Reshaping an antibody against a Scalindua KTSC domain protein

The starting design is an antibody Fv whose heavy and light chains both rest against a KTSC domain-containing protein from Scalindua. Every structure and binding outcome described here is a computer prediction, and none comes from an experiment.

Target sequence: MKTCNITDFMGIITPWLSSDYLRRVYKDDKGHLLLEFRDGVKDVYQIEDCTDEQLKEVLVGFKEKGIQVEE

Starting design: VH: QVQLVESGGGVVQPGRSLRLSCAASGFTFDRSIMHWVRQAPGKGLEWVAVISYDGKRKSYIESVKGRFTISRDNSKNTLYLQMNSLRVEDTAVYYCALSIDEDKFTLSNWGQGTLVTVSS VL: DVVMTQSPLSLAVTLGQPASISCRSTQSLLLFGNFTLLNWFQQRPGQSPRRLIYKASERASGVPDRFSGSESGTDFTLKISRVEAEDVGLYYCMQSLQVPYTFGQGTKVEIK

This is the structural model for those sequences.
């Protein structure tokens, strides 16, 4: 699990922010963001400076890029 | 202190190959996303490629796909660019660059660059 | 691909006077509702680039406060409040919303 702020997370994820790389994204019951890549890698992030509302915006952003999002 | 040092540039004929290296120190290399950016003499900047921290995910500009391969060796803190089938239009200074946690965001630190000249 | 267009491409400024460089994208650079993925870089003569601004308006560490960035829709501006001799060089905007990351053409700043 990686702990970061939202700005770092954006820097990490933007090169891969498409359905070509990401199979699905979801949030667990502890508020962690889980990224499932098509190569079988699963990354888990805790974004320290996100409210629940901001995390919803993150999930919407993934959905807008055509990535499957499950809550 | 973050340091990035590129090497491997030189003068080659079209159709030949070169391998560039970028030696990294002063940060946690295996947790960074690494990039190559180039600049033709007297021209602007052009982003070339990116590689994920574990080396599994890669993306390139269209003009180099199939010819260039970005790679990394995390045990040696080194980024590579294998350049095959070089063309005159690949002539440029090649920079490695990274994103890191505290200074956030893409291309936060750059090396000094290495010159690749492709000419007959 | 997102196209970034800078203007002017060349700018001559009197020492101590303000300078302004514009950059326009062909699409919105917003991510996650409120983060604008627009960056500004400075390249002094004979040197590698360095980052000045990220997220359209955030100064990178060690960048003097005479540099500021702003946005209006898809239009972005880098301002130097009072140009100093060391500010001579090339300035580039870059979008980092999606690969391929793309730069503007660059703006050459000179002292007249």

Residues are numbered sequentially along each chain. The light chain's CDR-L1 loop sets Phe32 between two target helices, one carrying Ile6, Phe9 and Met10, the other Val58, Gly61 and Phe62. The heavy chain's CDR-H2 covers target Trp16 and reaches the acidic Asp39 and Asp43, while CDR-H3 lies near target Thr7. Each design is compared with its parent sequence, the best one so far.

The first design combines heavy I33F with light N34L, and it ranks far worse. In the parent, heavy Ile33 in CDR-H1 rests against target Ile12, while light Asn34 has no stable contact. The variant cannot be placed reliably on the target, so contacts cannot explain the result.

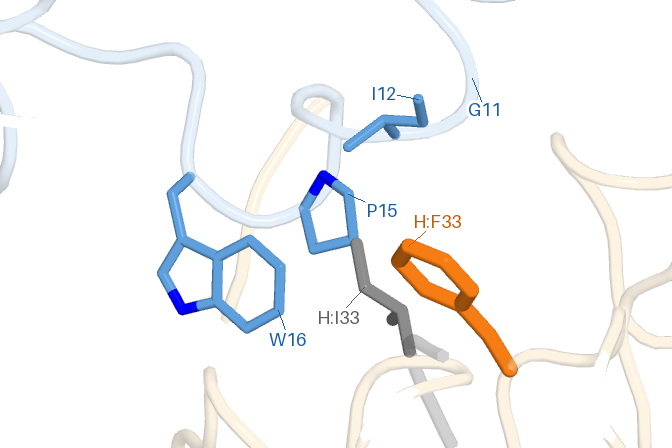
Heavy I33F, with the old side chain gray, the new one orange, and target Gly11, Ile12, Pro15 and Trp16 blue. Throughout, dashed lines are the polar contacts of just the one model drawn; the discussion ignores those that don't recur across predictions.

Heavy Y53W with light F32W is predicted to be deleterious. Heavy Trp53 stays against target Lys2 and reaches Ile12, but gives up the tyrosine's hydrogen bond to Asp43. Light Trp32 trades target Ile6 for Ile13 and Leu17, and neighboring light Phe35 also loses Ile6. The larger ring may sit less well between the helices, though the two replacements are not separated.

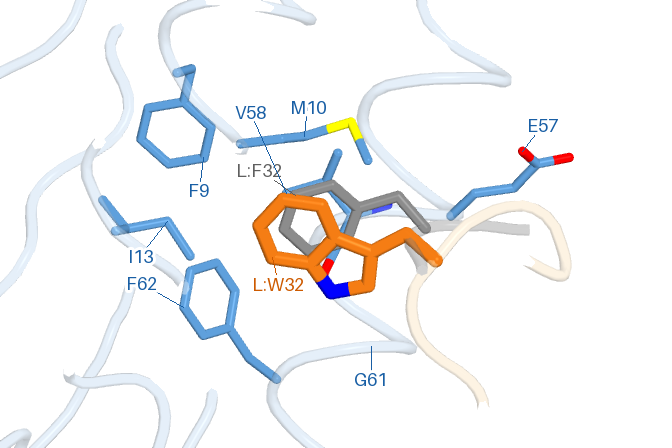
Light F32W among target Phe9, Met10, Ile13, Val58 and Phe62.

With light V99I and Y101Q, both in CDR-L3, the modelled interaction gets weaker. Light Ile99 touches target Pro15 just as valine does, but light Gln101 loses the tyrosine's hydrogen bond to target Thr14. Glutamine can form such bonds, yet it may be too short and flexible to hold this one.

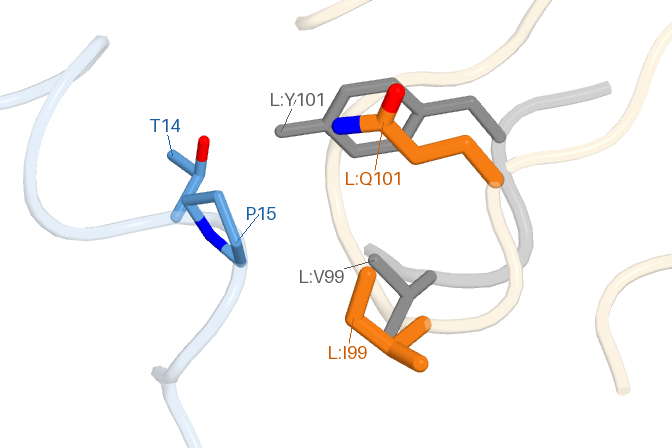
Light V99I and Y101Q beside target Thr14 and Pro15.

Pairing heavy Y53W with heavy K56R is predicted to be beneficial, and this becomes the parent sequence. Heavy Trp53 again exchanges the bond to target Asp43 for nonpolar contact with Ile12, while heavy Arg56 lies against target Val41 as lysine did. Covering Ile12 may help, but neither replacement can take sole credit. Since Y53W also appears in the second design, suspicion there shifts toward light F32W.

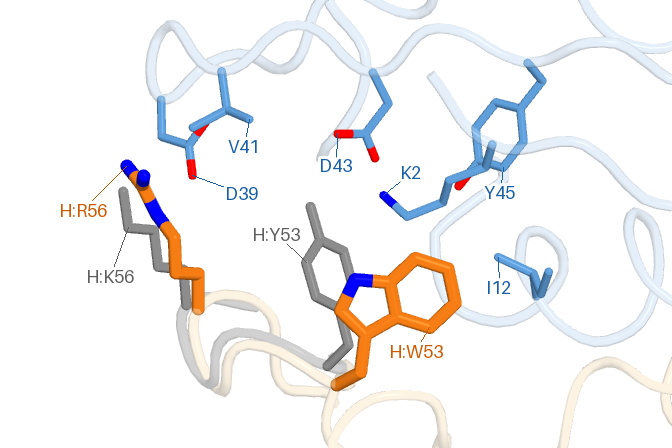
Heavy Y53W and K56R with target Lys2, Ile12, Val41 and Asp43.

Heavy R57P with light L97I is strongly disfavored by the calculation. In this parent, heavy Arg57 lies against target Trp16 and Phe37 and forms a salt bridge with Asp43. Proline keeps the aromatic neighbors but has no charge, and its rigid backbone may distort CDR-H2. Light residue 97 only grazes target Thr14 and Lys65 in either form, making proline the likelier cause.

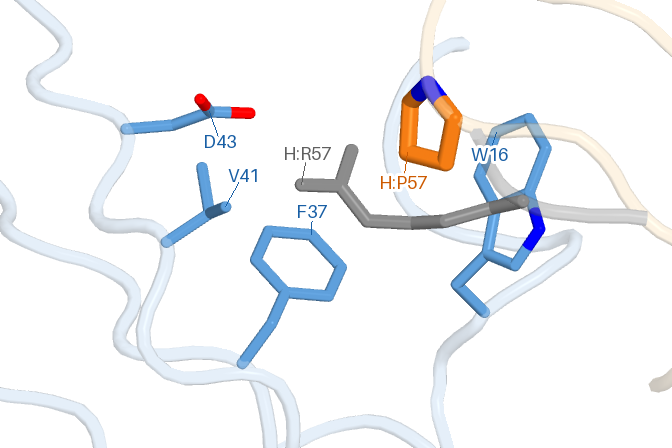
Heavy R57P near target Trp16, Phe37, Val41 and Asp43.

A design carrying heavy S99Q and light F35Y ranks much worse. Heavy Ser99 in CDR-H3 has no lasting contact, whereas glutamine hydrogen-bonds to the backbone of target Gly11. Light Tyr35 keeps target Met10 but loses Ile6, as does light Phe32, and heavy Phe105 leaves target Thr7. The new bond may come at the price of a poorer fit along this helix.

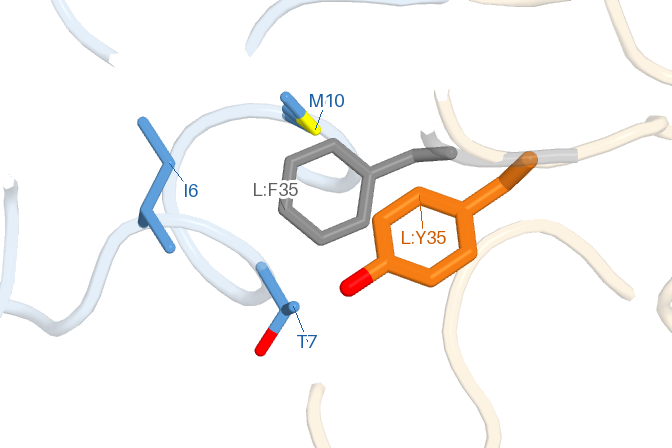
Light F35Y next to target Ile6, Thr7 and Met10.

Putting heavy R57P and S99Q together makes the modelled interaction far weaker. Heavy Gln99 again reaches target Gly11, and heavy Pro57 again lacks the bridge to target Asp43. New salt bridges, from heavy Asp54 to target Lys2 and from heavy Arg56 to target Asp43, do not rescue the design. Loop shape may matter here as well as charge.

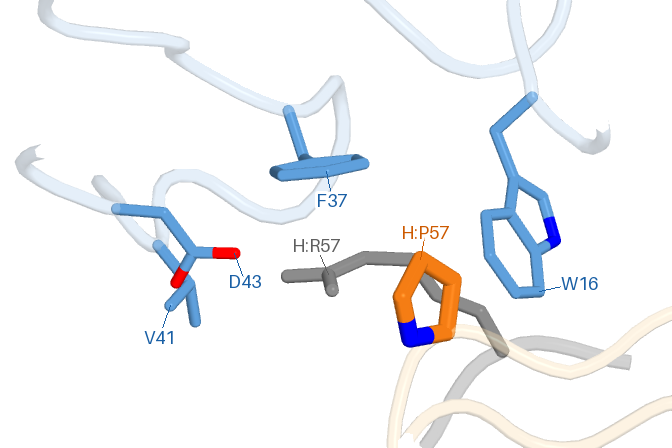
Heavy R57P alongside target Trp16, Phe37, Val41 and Asp43.

Light G33R plus light K55S is predicted to be harmful. Light Arg33 only brushes target Glu57, as glycine does, so the opposite charges yield no salt bridge. In CDR-L2, light Lys55 both leans on target Thr7 and hydrogen-bonds to it, and the short serine does neither. That uncompensated loss is a plausible explanation.

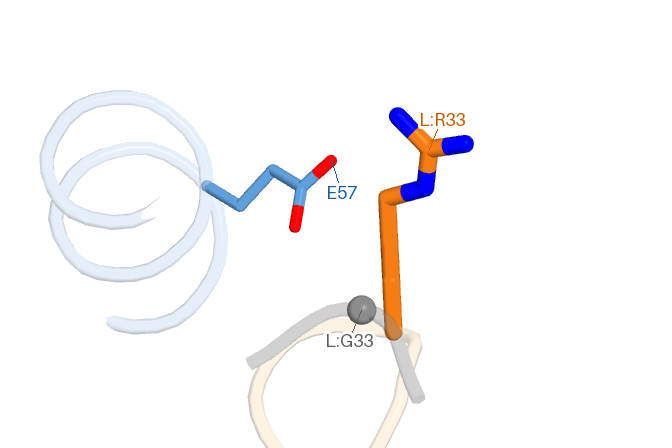
Light G33R and target Glu57.

Light L31I and L37F together rank worse. Both leucines of the parent touch target Met10. Light Ile31 leaves Met10 and Leu17 for target Gly61 and Lys65, while light Phe37 keeps Met10 and adds target Thr14. Light Phe32 also shifts from target Ile6 and Phe9 toward Ile13 and Leu17. Both replacements remain hydrophobic, which suggests that shape matters in this loop.

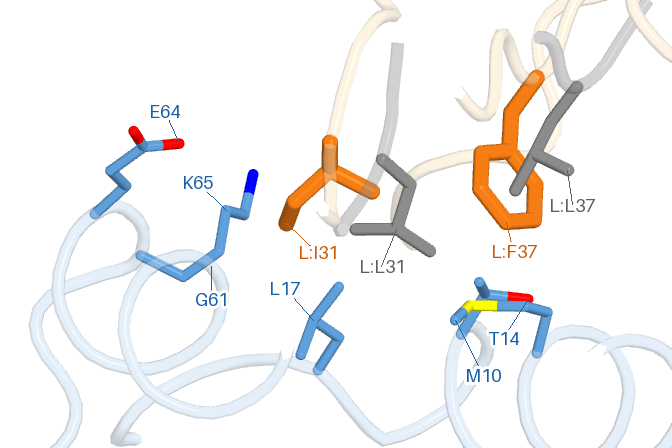
Light L31I and L37F with target Met10, Thr14, Leu17, Gly61 and Lys65.

Heavy S52R with heavy F105Y is favored by the calculation, and both replacements join the parent sequence. Heavy Arg52 keeps the serine's contact with target Trp16 and adds a salt bridge to Asp43, while heavy Arg57 pairs with target Asp39. Arginine suits this patch because it can lie along an aromatic ring and still reach an acid. Heavy Tyr105 touches target Thr7 as phenylalanine did. The new bridge is the more visible explanation, though it is not tested alone.

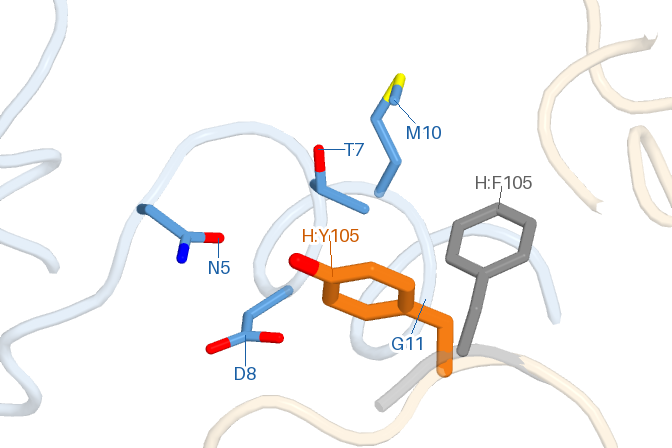
Heavy F105Y near target Asn5, Thr7, Asp8, Met10 and Gly11.

The combination of heavy R31N and D101F is predicted to be neutral, so the parent stays. Heavy Asn31 replaces a positive charge close to target Lys2 with a hydrogen bond to it. Heavy Phe101 meets target Lys2, Cys4, Asp8 and Ile12, where aspartate has no persistent contact. Both changes look attractive, and the contacts do not explain the lack of gain.

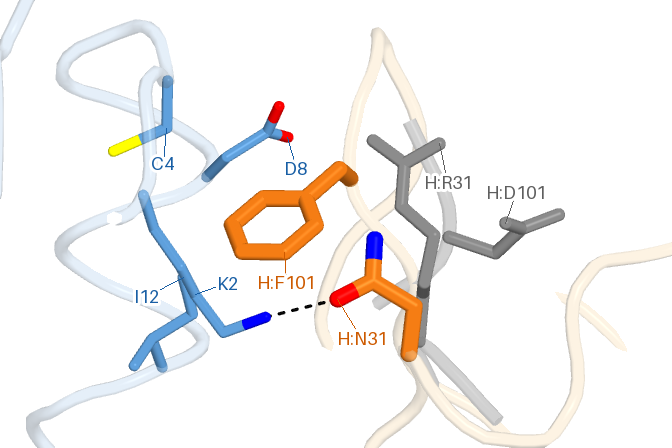
Heavy D101F and R31N with target Lys2, Cys4, Asp8 and Ile12.

Under heavy R31V and V50G, the modelled interaction weakens. Heavy Val31 removes the same like-charge pairing but makes no stable contact of its own. Heavy Val50 sits against target Pro15 and Trp16, whereas glycine only skims Trp16. Removing that side chain probably leaves a gap beside the target's rings.

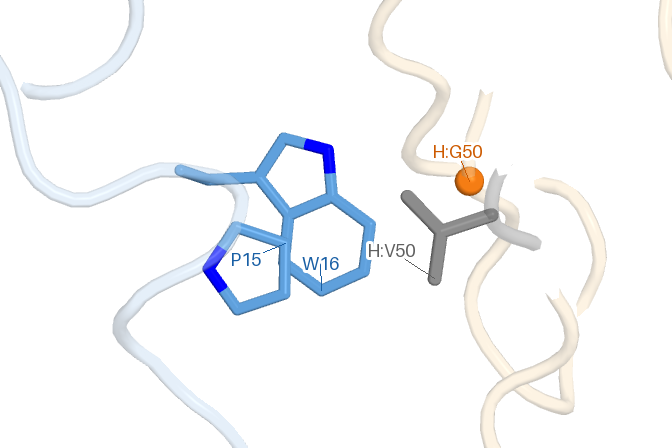
Heavy V50G beside target Pro15 and Trp16.

Heavy I100R with light F32L is disfavored by the calculation. Heavy Ile100 touches target Ile12, a nonpolar contact that arginine loses. Light Leu32 retains target Ile6, Met10 and Val58 and adds Glu57, but no longer reaches Phe9, Gly61 or Phe62. Either loss of hydrophobic contact could account for the result.

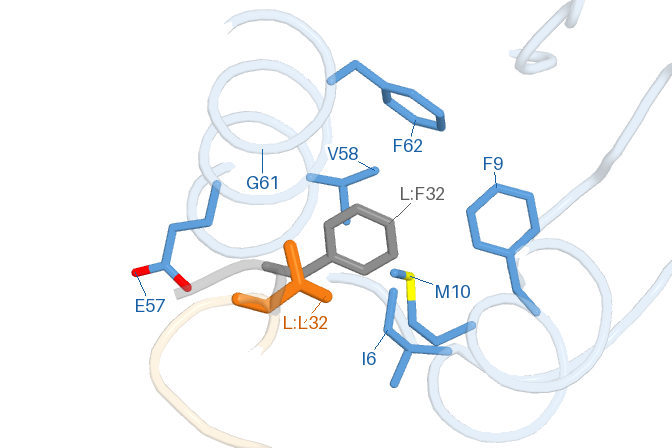
Light F32L among target Ile6, Phe9, Met10, Val58 and Phe62.

Combining heavy S99Q with heavy D101F is predicted to be deleterious. Here heavy Gln99, like serine, makes only glancing contact around target Gly11, and heavy Phe101 gains just target Ile12. Light Lys55 meanwhile loses its hold on target Thr7. Every design containing S99Q has ranked below its parent, hinting that the longer side chain fits poorly, although it never appears alone.

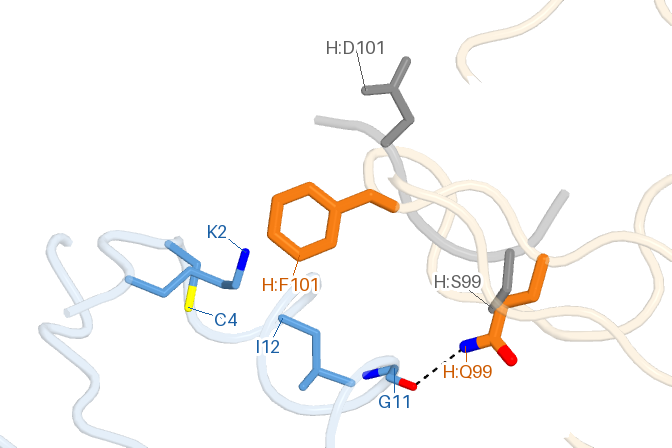
Heavy D101F and S99Q with target Lys2, Cys4, Gly11 and Ile12.

Light F35Y with light T36S ranks about the same as the parent and is not carried forward. Light Tyr35 preserves the phenylalanine's contacts with target Ile6 and Met10, and light residue 36 has no regular partner before or after. Tyrosine thus seems tolerable, which points toward heavy S99Q in their earlier pairing, though the parent differs.

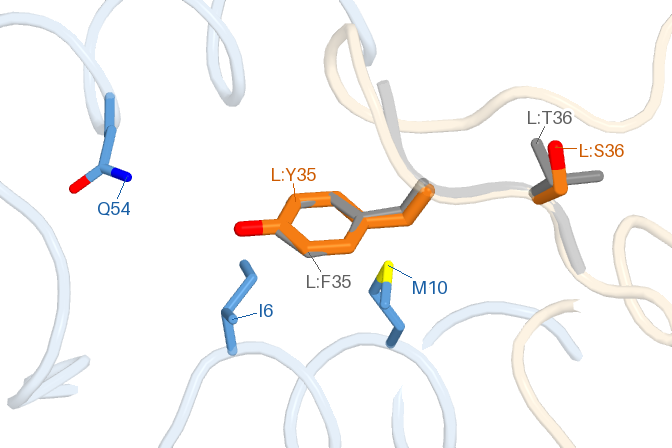
Light F35Y and T36S near target Ile6, Met10 and Gln54.

Heavy I33F together with heavy R57P is predicted to be very harmful. Heavy Phe33 keeps the isoleucine's contacts with target Ile12 and Trp16 and adds Pro15. Heavy Pro57 loses the salt bridge, here to target Asp39, and CDR-L1 gives up contacts with target Ile6 and Leu17. Both replacements have accompanied large setbacks before, so either could contribute.

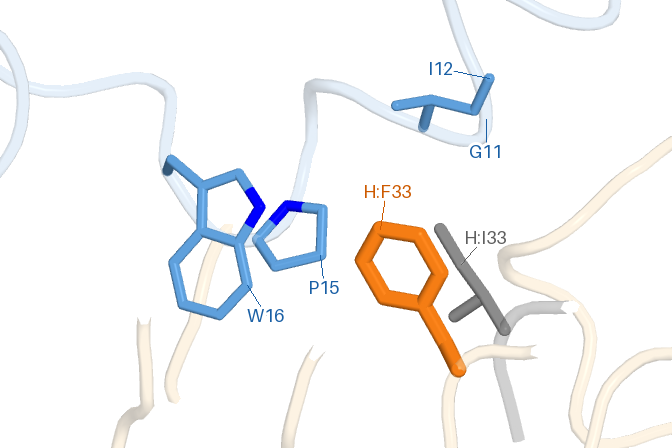
Heavy I33F with target Gly11, Ile12, Pro15 and Trp16.

With heavy Y105W and light F32Q, the modelled interaction gets much weaker. Heavy Trp105 keeps target Thr7 and adds Gly11. Light Gln32, however, only grazes target Met10, Glu57 and Val58, where phenylalanine nestles between the helices. A polar amide is probably a poor substitute for a ring in this largely nonpolar groove.

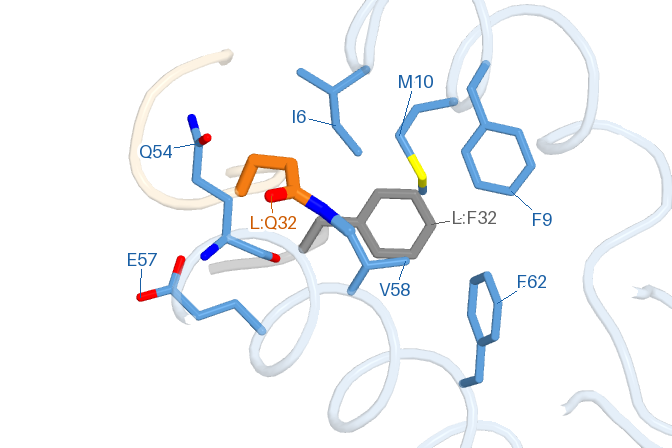
Light F32Q with target Ile6, Phe9, Met10, Glu57, Val58 and Phe62.

The best design overall carries heavy S52R, Y53W, K56R and F105Y, with the light chain unchanged. It ranks better than the start, and its interface is predicted with moderate confidence.

Final design: VH: QVQLVESGGGVVQPGRSLRLSCAASGFTFDRSIMHWVRQAPGKGLEWVAVIRWDGRRKSYIESVKGRFTISRDNSKNTLYLQMNSLRVEDTAVYYCALSIDEDKYTLSNWGQGTLVTVSS VL: DVVMTQSPLSLAVTLGQPASISCRSTQSLLLFGNFTLLNWFQQRPGQSPRRLIYKASERASGVPDRFSGSESGTDFTLKISRVEAEDVGLYYCMQSLQVPYTFGQGTKVEIK

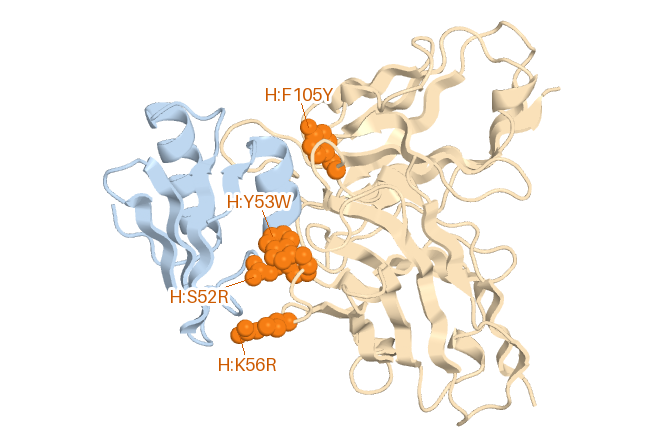
The whole final complex, with the target pale blue, the binder pale orange, and side chains that differ from the start as orange spheres.

Because the replacements come in pairs, preferences at single positions remain inferences. On the light chain, the predictions favor Phe32 between the target helices, as designs with tryptophan, leucine or glutamine there all rank worse. They favor surrounding target Met10 with light Leu31, Leu37 and an aromatic ring at 35, and keeping the hydrogen bonds from light Lys55 to target Thr7 and from light Tyr101 to target Thr14.

On the heavy chain, the predictions favor arginines at 52 and 57, lying against target Trp16 and reaching Asp43 and Asp39. The nonpolar surface of target Ile12, Pro15 and Trp16 is best matched by heavy Ile33, Val50, Trp53 and Ile100, while heavy Arg56 and Tyr105 accompany the gains without a clear role in them. The calculations argue against proline at heavy 57, glutamine at 99, phenylalanine at 33 and glycine at 50. Extra contacts alone do not ensure a better prediction, and the favored designs add theirs while leaving the light chain's fit between the helices intact.